# Swapping side chains on a minibinder for a muconolactone isomerase domain

The surface that the binder covers is a largely nonpolar stretch of helices and neighboring strands, with charged residues at its margins. It belongs to a muconolactone isomerase domain-containing protein from Hyphomicrobiales, and the binder is an 82-residue helical minibinder. Every structure and binding effect described here is a computational prediction, not a measurement.

Target sequence: MKFLAIAKLQAPREQLAQYMPKEPAATLKLYVDGILEQFWFAENVGPVFLLSVESAEAARVALATLPLTAANLVVYDLLPLGPLVPLGKLIPAA

Starting binder: SEEDEDYFVLYWQALAEFINLVQALAAAAEAAEGGGGRRRRRRRRRLRRSEAYREAMYEYLLPGFEIFLEEFIREMRARRAA

The two are predicted to dock like this:
Amino acid sequence: MKFLAIAKLQAPREQLAQYMPKEPAATLKLYVDGILEQFWFAENVGPVFLLSVESAEAARVALATLPLTAANLVVYDLLPLGPLVPLGKLIPAA
Amino acid sequence: SEEDEDYFVLYWQALAEFINLVQALAAAAEAAEGGGGRRRRRRRRRLRRSEAYREAMYEYLLPGFEIFLEEFIREMRARRAA
């Protein structure tokens, strides 16, 4: 299953700065483990992750290993993603 | 502050650049491999590569990434001060 995880900062960025060398490194571990498929940085928001996991609970467990999340400084909104409907099914038989 | 916000973004940019490099190296390594016994050898090779990849990442690349990150940030700060 795939989920889009959108960061929501819970504290001023000054409080996050001390974690920043560790936070991207912990995120890299998720990439190595095959959990993080792709990542973007959304301006004025923060990181957005594409996660490949078995369930929403597995996504939350993985994100909880990140230092900022463990410290309750970031919360991730999860958006479940499904496949697009194949275009052939959208074309009428007539 | 603006400086703190700028470096917040730069930490994530450094991660993005590093992941792009890792992906490019993995693609180049796959392209360079010669093949025989394609289906079963591909499955075994993928499994072993995945395990060896994870071992290499945990043992060598993850510690190196933290050093790379600090150097990347220092370089970007120096460029902004100029």

At the start, binder helix 1 runs across target M20, P24, L28 and Y31 in the helices and F39 and F41 in a strand. Binder helix 3 lies alongside, reaching target V32 and D33. All swaps are in the binder, and each mutant is built on and compared with the reference, the best design so far.

## Y11->L and Y53->F

Y11, in helix 1, rests on target M20, P21 and P24, while Y53, in helix 3, has no steady target contact. With these swaps, predicted binding goes down. The mutant has no reliable pose, so contacts cannot explain the drop. The starting design remains the reference.

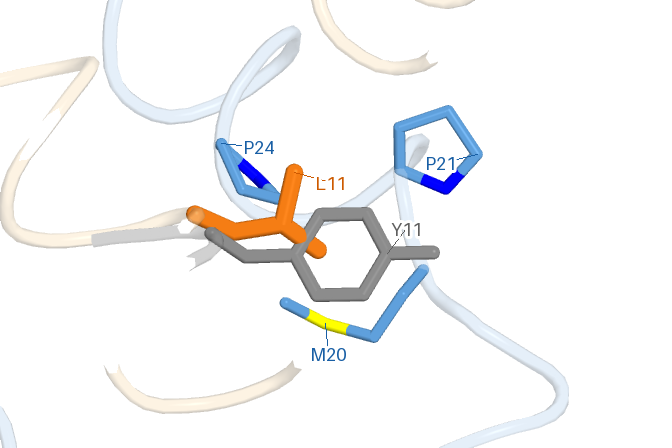
Y11->L near target M20, P21 and P24, with the old side chain gray, the new one orange and target residues blue. Here and below, any dashes link polar atoms that lie close in one sampled model; only those that persist from model to model count as bonds in the text.

## A16->W and R54->W

A16, in helix 1, sits against target F39. R54, in helix 3, touches target V32 and forms a salt bridge with D33. Predicted binding by this mutant trails that of the reference, and its placement is uncertain. Tryptophan may be too bulky at 16 and cannot keep the charge pair at 54, so either swap could be responsible.

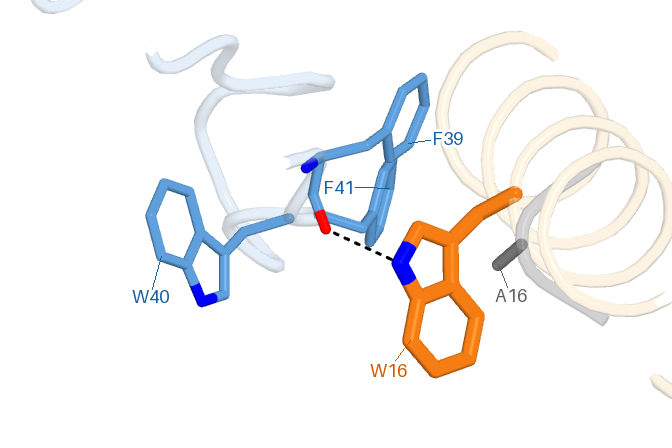
A16->W beside target F39, W40 and F41.

## Y11->V and L21->R

Y11 covers target M20, P21 and P24, whereas L21, also in helix 1, has no lasting partner on the target. The model suggests that the pair leaves affinity higher than before. V11 keeps target M20 and P24, and R21 makes no steady contact. A compact nonpolar group may fit position 11 well, though arginine could help indirectly. Both swaps enter the reference.

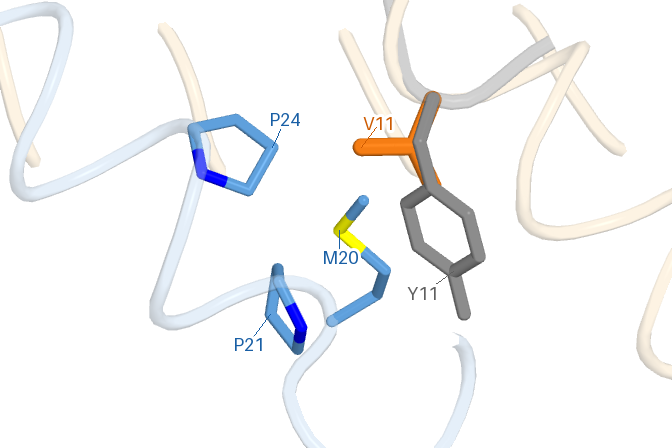
Y11->V with target M20, P21 and P24.

## E5->R and V11->A

E5, in the loop before helix 1, grazes target R13, and V11 lies on target M20 and P24. The predicted outcome is a loss of binding. A11 reaches only M20, while R5 settles against R13. Alanine may be too short to cover the proline, and neighboring positive charges may repel.

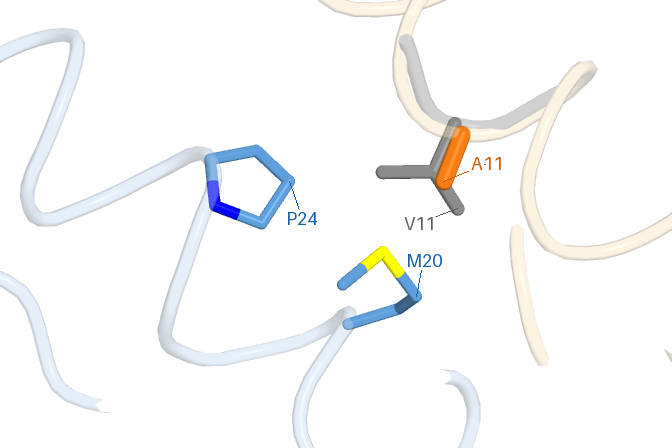
V11->A with target M20 and P24.

## F8->M and M57->P

F8, in helix 1, touches target R13, L16 and M20, and M57, in helix 3, touches target V32. Placed in the reference, these swaps leave predicted binding about where it was. M8 keeps all three partners, and P57 has no steady contact. Neither the ring at 8 nor the contact from 57 appears essential, but the reference is unchanged.

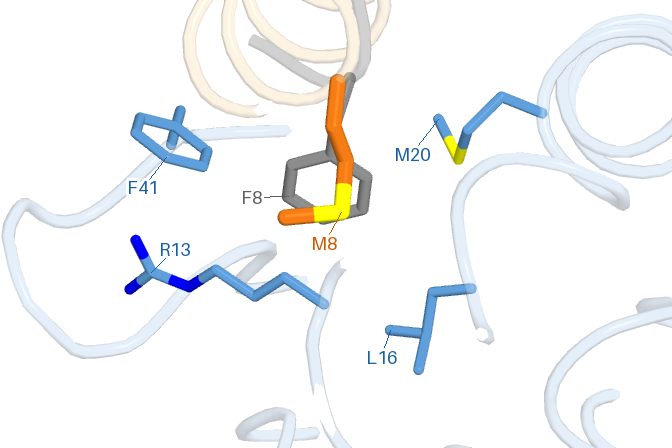
F8->M among target R13, L16, M20 and F41.

## E5->M and Q23->H

E5 only brushes target R13, and Q23, in helix 1, leans on target Y31. In this mutant, predicted recognition of the target is improved over the reference. H23 stays against Y31 and adds a backbone hydrogen bond with it, while M5 has no steady contact. Binder W12 also gains target L9, and binder A16 gains target W40. The histidine may help, as may the shift in packing. Both swaps are carried forward.

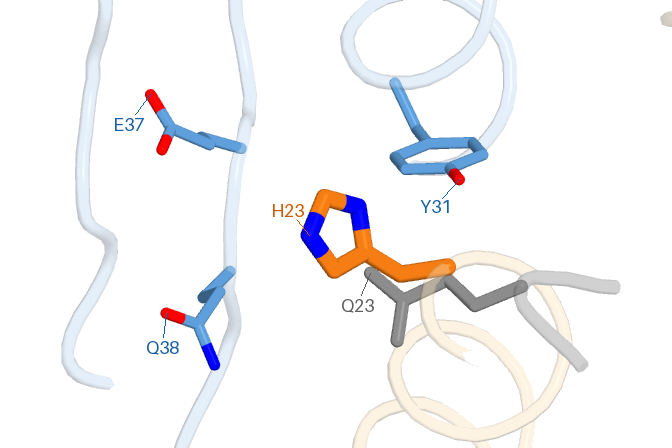
Q23->H near target Y31, E37 and Q38.

## V11->W and I19->Y

V11 now touches target M20, and I19, in helix 1, nestles among target L28, Y31 and F39. What happens to predicted binding is that it falls sharply. No dependable pose emerges. Both swaps put large rings where smaller branched side chains sat, so crowding is plausible at either site.

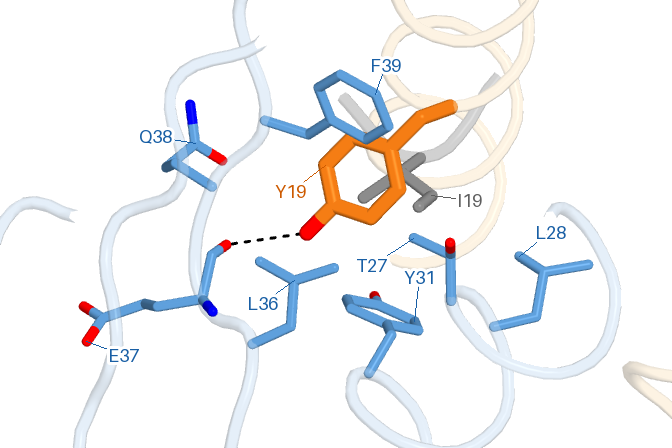
I19->Y amid target T27, L28, Y31, L36, E37, Q38 and F39.

## A16->P and V22->I

A16 contacts target F39 and W40, and V22, further along helix 1, contacts target Y31. Computed binding falls far behind that of the reference, with no trustworthy pose. Proline lacks the backbone NH that a helix needs and may distort helix 1, although the isoleucine is not tested separately.

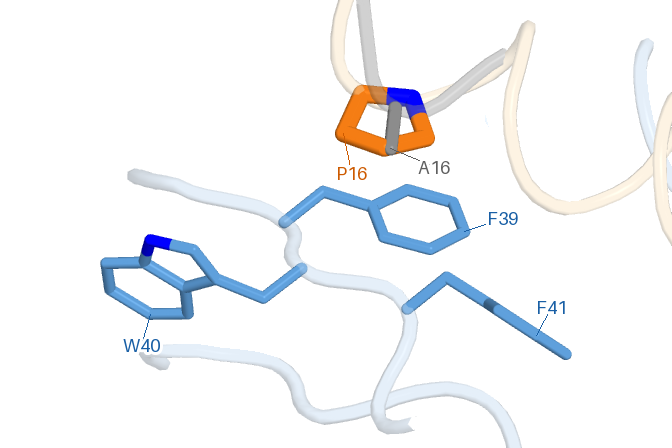
A16->P, with the mutant laid onto the earlier design's pose, beside target F39, W40 and F41.

## V9->I and L15->V

In helix 1, V9 meets target F41, and L15 spans target P24, T27, L28 and F39. The model suggests that these swaps leave affinity much lower than before. I9 still meets F41, but V15 no longer reaches L28. Shortening the leucine probably loosens the middle of the interface, and the added bulk at 9 may contribute.

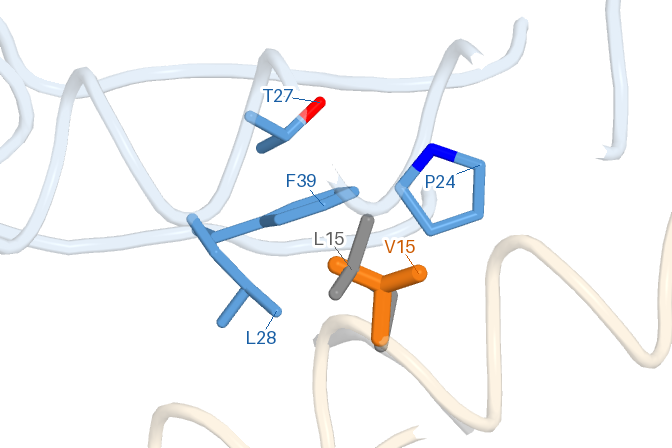
L15->V with target P24, T27, L28 and F39.

## Q13->K and L62->V

Q13, in helix 1, lies on target F41, and L62, in helix 3, lies on target A25. The computed outcome is a gain in binding. Both contacts persist, and K13 adds a salt bridge with target E43, although binder H23 loses its backbone hydrogen bond. Lysine seems well suited here, with a carbon chain to lay on the ring and a charged tip for the acid. Both swaps are kept, with the valine's share unknown.

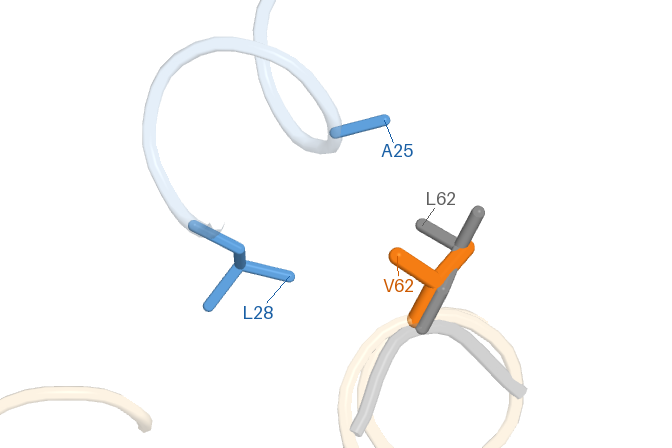
L62->V beside target A25 and L28.

## A16->V and R54->G

A16 sits on target F39 and W40, while R54 touches target V32 and D33 and pairs with the latter's charge. Introduced into the reference, the swaps shift predicted binding very unfavorably. V16 adds target F41, but G54 only grazes V32 and the salt bridge is gone. Binder N20 also loses a hydrogen bond to the backbone of target F39. Valine may wedge helix 1 off the strand, and glycine may weaken helix 3.

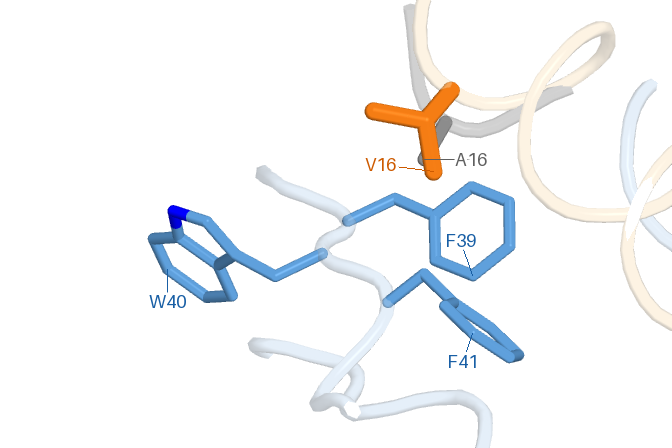
A16->V against target F39, W40 and F41.

## F8->A and V9->T

F8 covers target R13, L16, A17 and M20, and V9 touches target F41. Modelled recognition of the target is better in this mutant than in the reference. A8 retains L16 and M20, and T9 retains F41. Nearby, binder D6, Y7 and V11 pick up target R13, M20 and P24, respectively. Removing the ring may let this end of the binder settle closer, though threonine could also matter. The mutant becomes the reference.

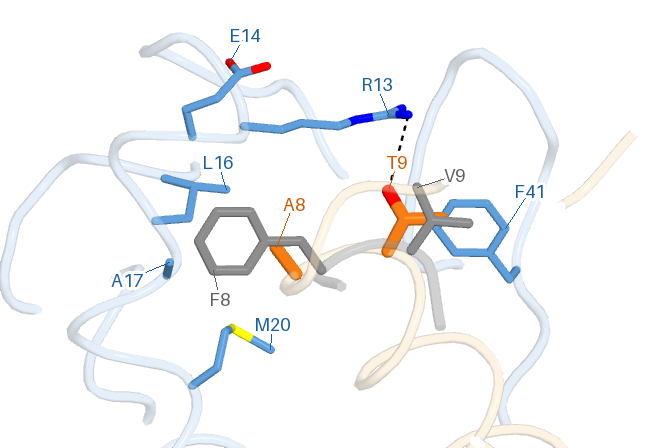
F8->A and V9->T near target R13, E14, L16, A17, M20 and F41.

## Y7->E and Y58->L

Y7, in helix 1, rests on target M20, and Y58, in helix 3, on target A25 and K29. With this pair, predicted binding essentially stays put. E7 makes only glancing contact with target A17 and M20, while L58 touches target L28 and K29. Neither tyrosine looks indispensable, and the swaps are not kept.

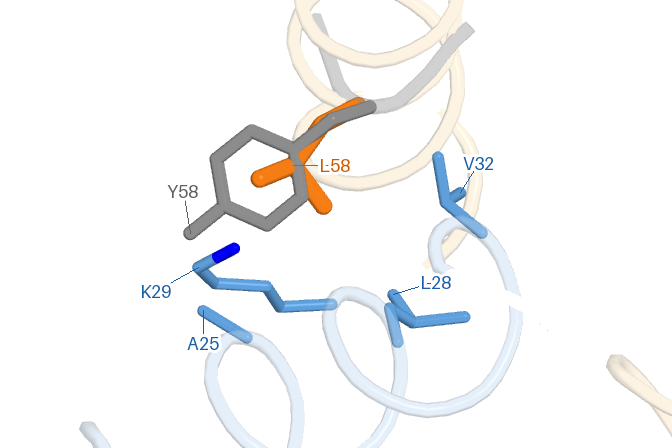
Y58->L among target A25, L28, K29 and V32.

## D6->S and W12->S

D6, in the opening loop, touches target R13. W12, in helix 1, fills a nonpolar hollow lined by target L9, L16, M20, F41, P47, L68 and V74. Predicted binding by the mutant trails the reference by a wide margin. Neither serine makes a steady contact. Losing the tryptophan is the likelier cause, since a small polar group cannot replace so much buried surface.

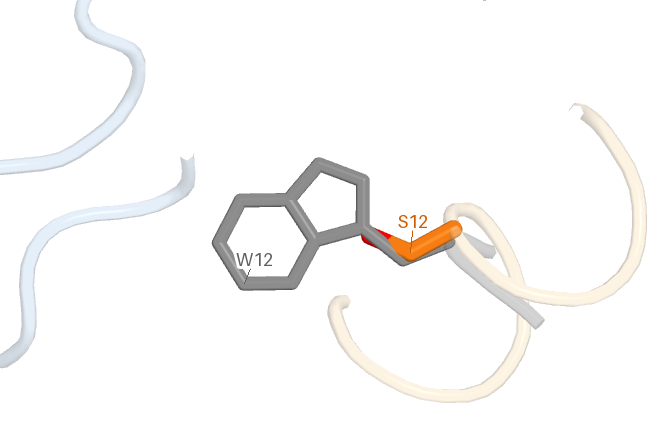
W12->S, with the old binder laid onto the new pose and no target residue close enough to draw.

## T9->M and F65->M

T9 touches target F41, and F65, in helix 3, touches target P24. The model puts affinity far lower after these swaps. M9 stays on F41, and M65 moves to target A25 and L28. Binder D6, V22 and V62 lose target R13, Y31 and A25, respectively, though other contacts form. The long, flexible methionines may unsettle the fit, but the contacts do not clearly account for so large a drop.

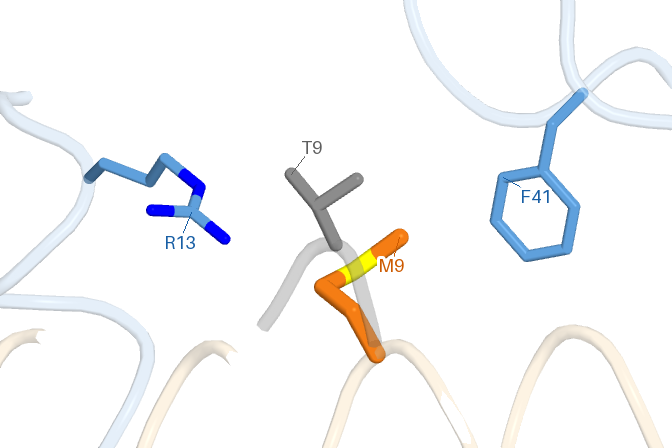
T9->M near target R13 and F41.

## I19->V and Y58->L

I19 contacts target L28, Y31 and F39, and Y58 contacts target A25 and K29. The predicted outcome is no real change in binding. V19 keeps Y31 and F39 but gives up L28, which L58 now touches along with K29. A slightly smaller side chain seems tolerable at 19, perhaps because the leucine compensates. The reference stands.

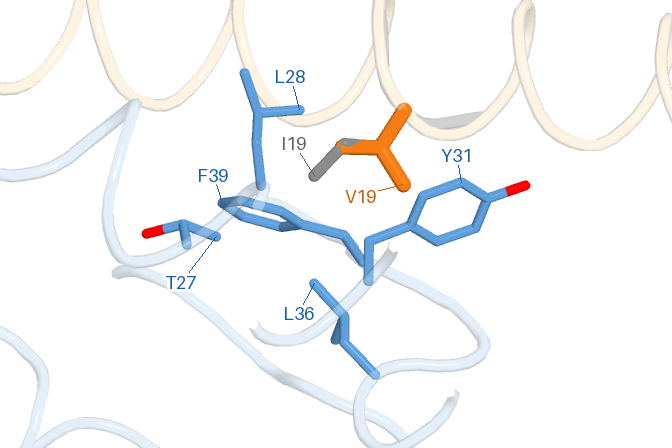
I19->V with target T27, L28, Y31, L36 and F39.

## Y7->I and L15->V

Y7 lies on target M20, and L15 on target P24, T27, L28 and F39. Together, the swaps shift computed binding strongly for the worse. I7 has no steady partner, and V15 loses T27 and L28. Position 7 accepted glutamate earlier, whereas both mutants with V15 fare badly, which points to the lost reach of leucine.

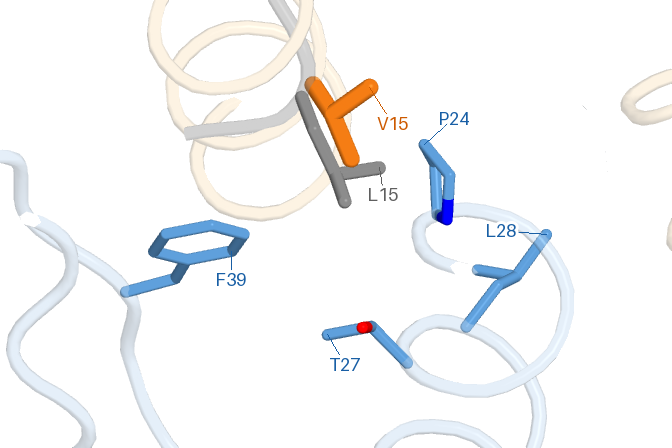
L15->V amid target P24, T27, L28 and F39.

## I19->W and L61->T

I19 sits among target L28, Y31 and F39, and L61, in helix 3, touches target Y31. Predicted recognition is far poorer in this mutant than in the reference. W19 leaves L28 and spreads over target Y31, L36, E37, Q38 and F39, while T61 trades Y31 for L28. Binder W12 loses target L9 and V74, suggesting that the new ring may lever helix 1 out of its seat despite touching more residues.

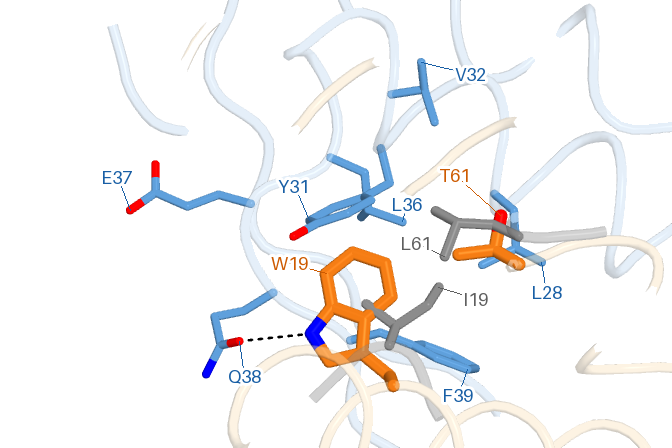
I19->W and L61->T with target L28, Y31, V32, L36, E37, Q38 and F39.

## L15->Y and Y58->N

L15 bridges target P24, T27, L28 and F39, and Y58 leans on target A25 and K29. With these swaps, predicted binding drops steeply, and the mutant cannot be placed reliably. Tyrosine may overfill the space that valine seems to underfill, though the polar asparagine could add to the loss.

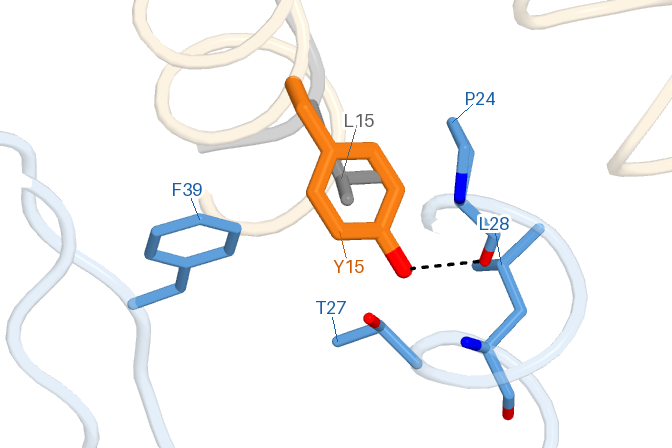
L15->Y with target P24, T27, L28 and F39.

## The resulting design

The best design overall is the reference established by F8->A and V9->T, which also carries E5->M, Y11->V, Q13->K, L21->R, Q23->H and L62->V. Its predicted binding is far better than that of the start, and its interface is modelled with confidence.

Final binder: SEEDMDYATLVWKALAEFINRVHALAAAAEAAEGGGGRRRRRRRRRLRRSEAYREAMYEYLVPGFEIFLEEFIREMRARRAA

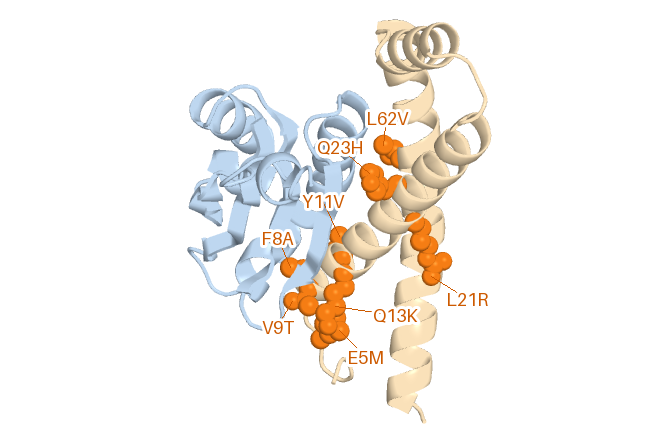
The whole final complex, with the target pale blue, the binder pale orange and side chains that differ from the start as orange spheres.

## What this target wants from a binder

The predictions favor a helix with closely fitted nonpolar side chains, though paired swaps make each position's role an inference. Binder W12 fills the hollow around target L16, M20 and F41, and binder L15 spans target P24 to F39. Position 16 favors alanine against target F39 and W40, and position 19 isoleucine or valine beside target Y31. Compact residues do well at 8, 9 and 11, here alanine, threonine and valine.

At the margins, the predictions favor binder K13 and R54 opposite target E43 and D33, with binder H23 on target Y31 and binder F65 on target P24. Binder positions 7, 57 and 58 appear more forgiving.

The changes to avoid, by these predictions, are shrinking binder W12, replacing L15 with valine or tyrosine, putting anything bulkier or a proline at 16, placing large rings at 11 or 19, and giving up the charge pair at 54.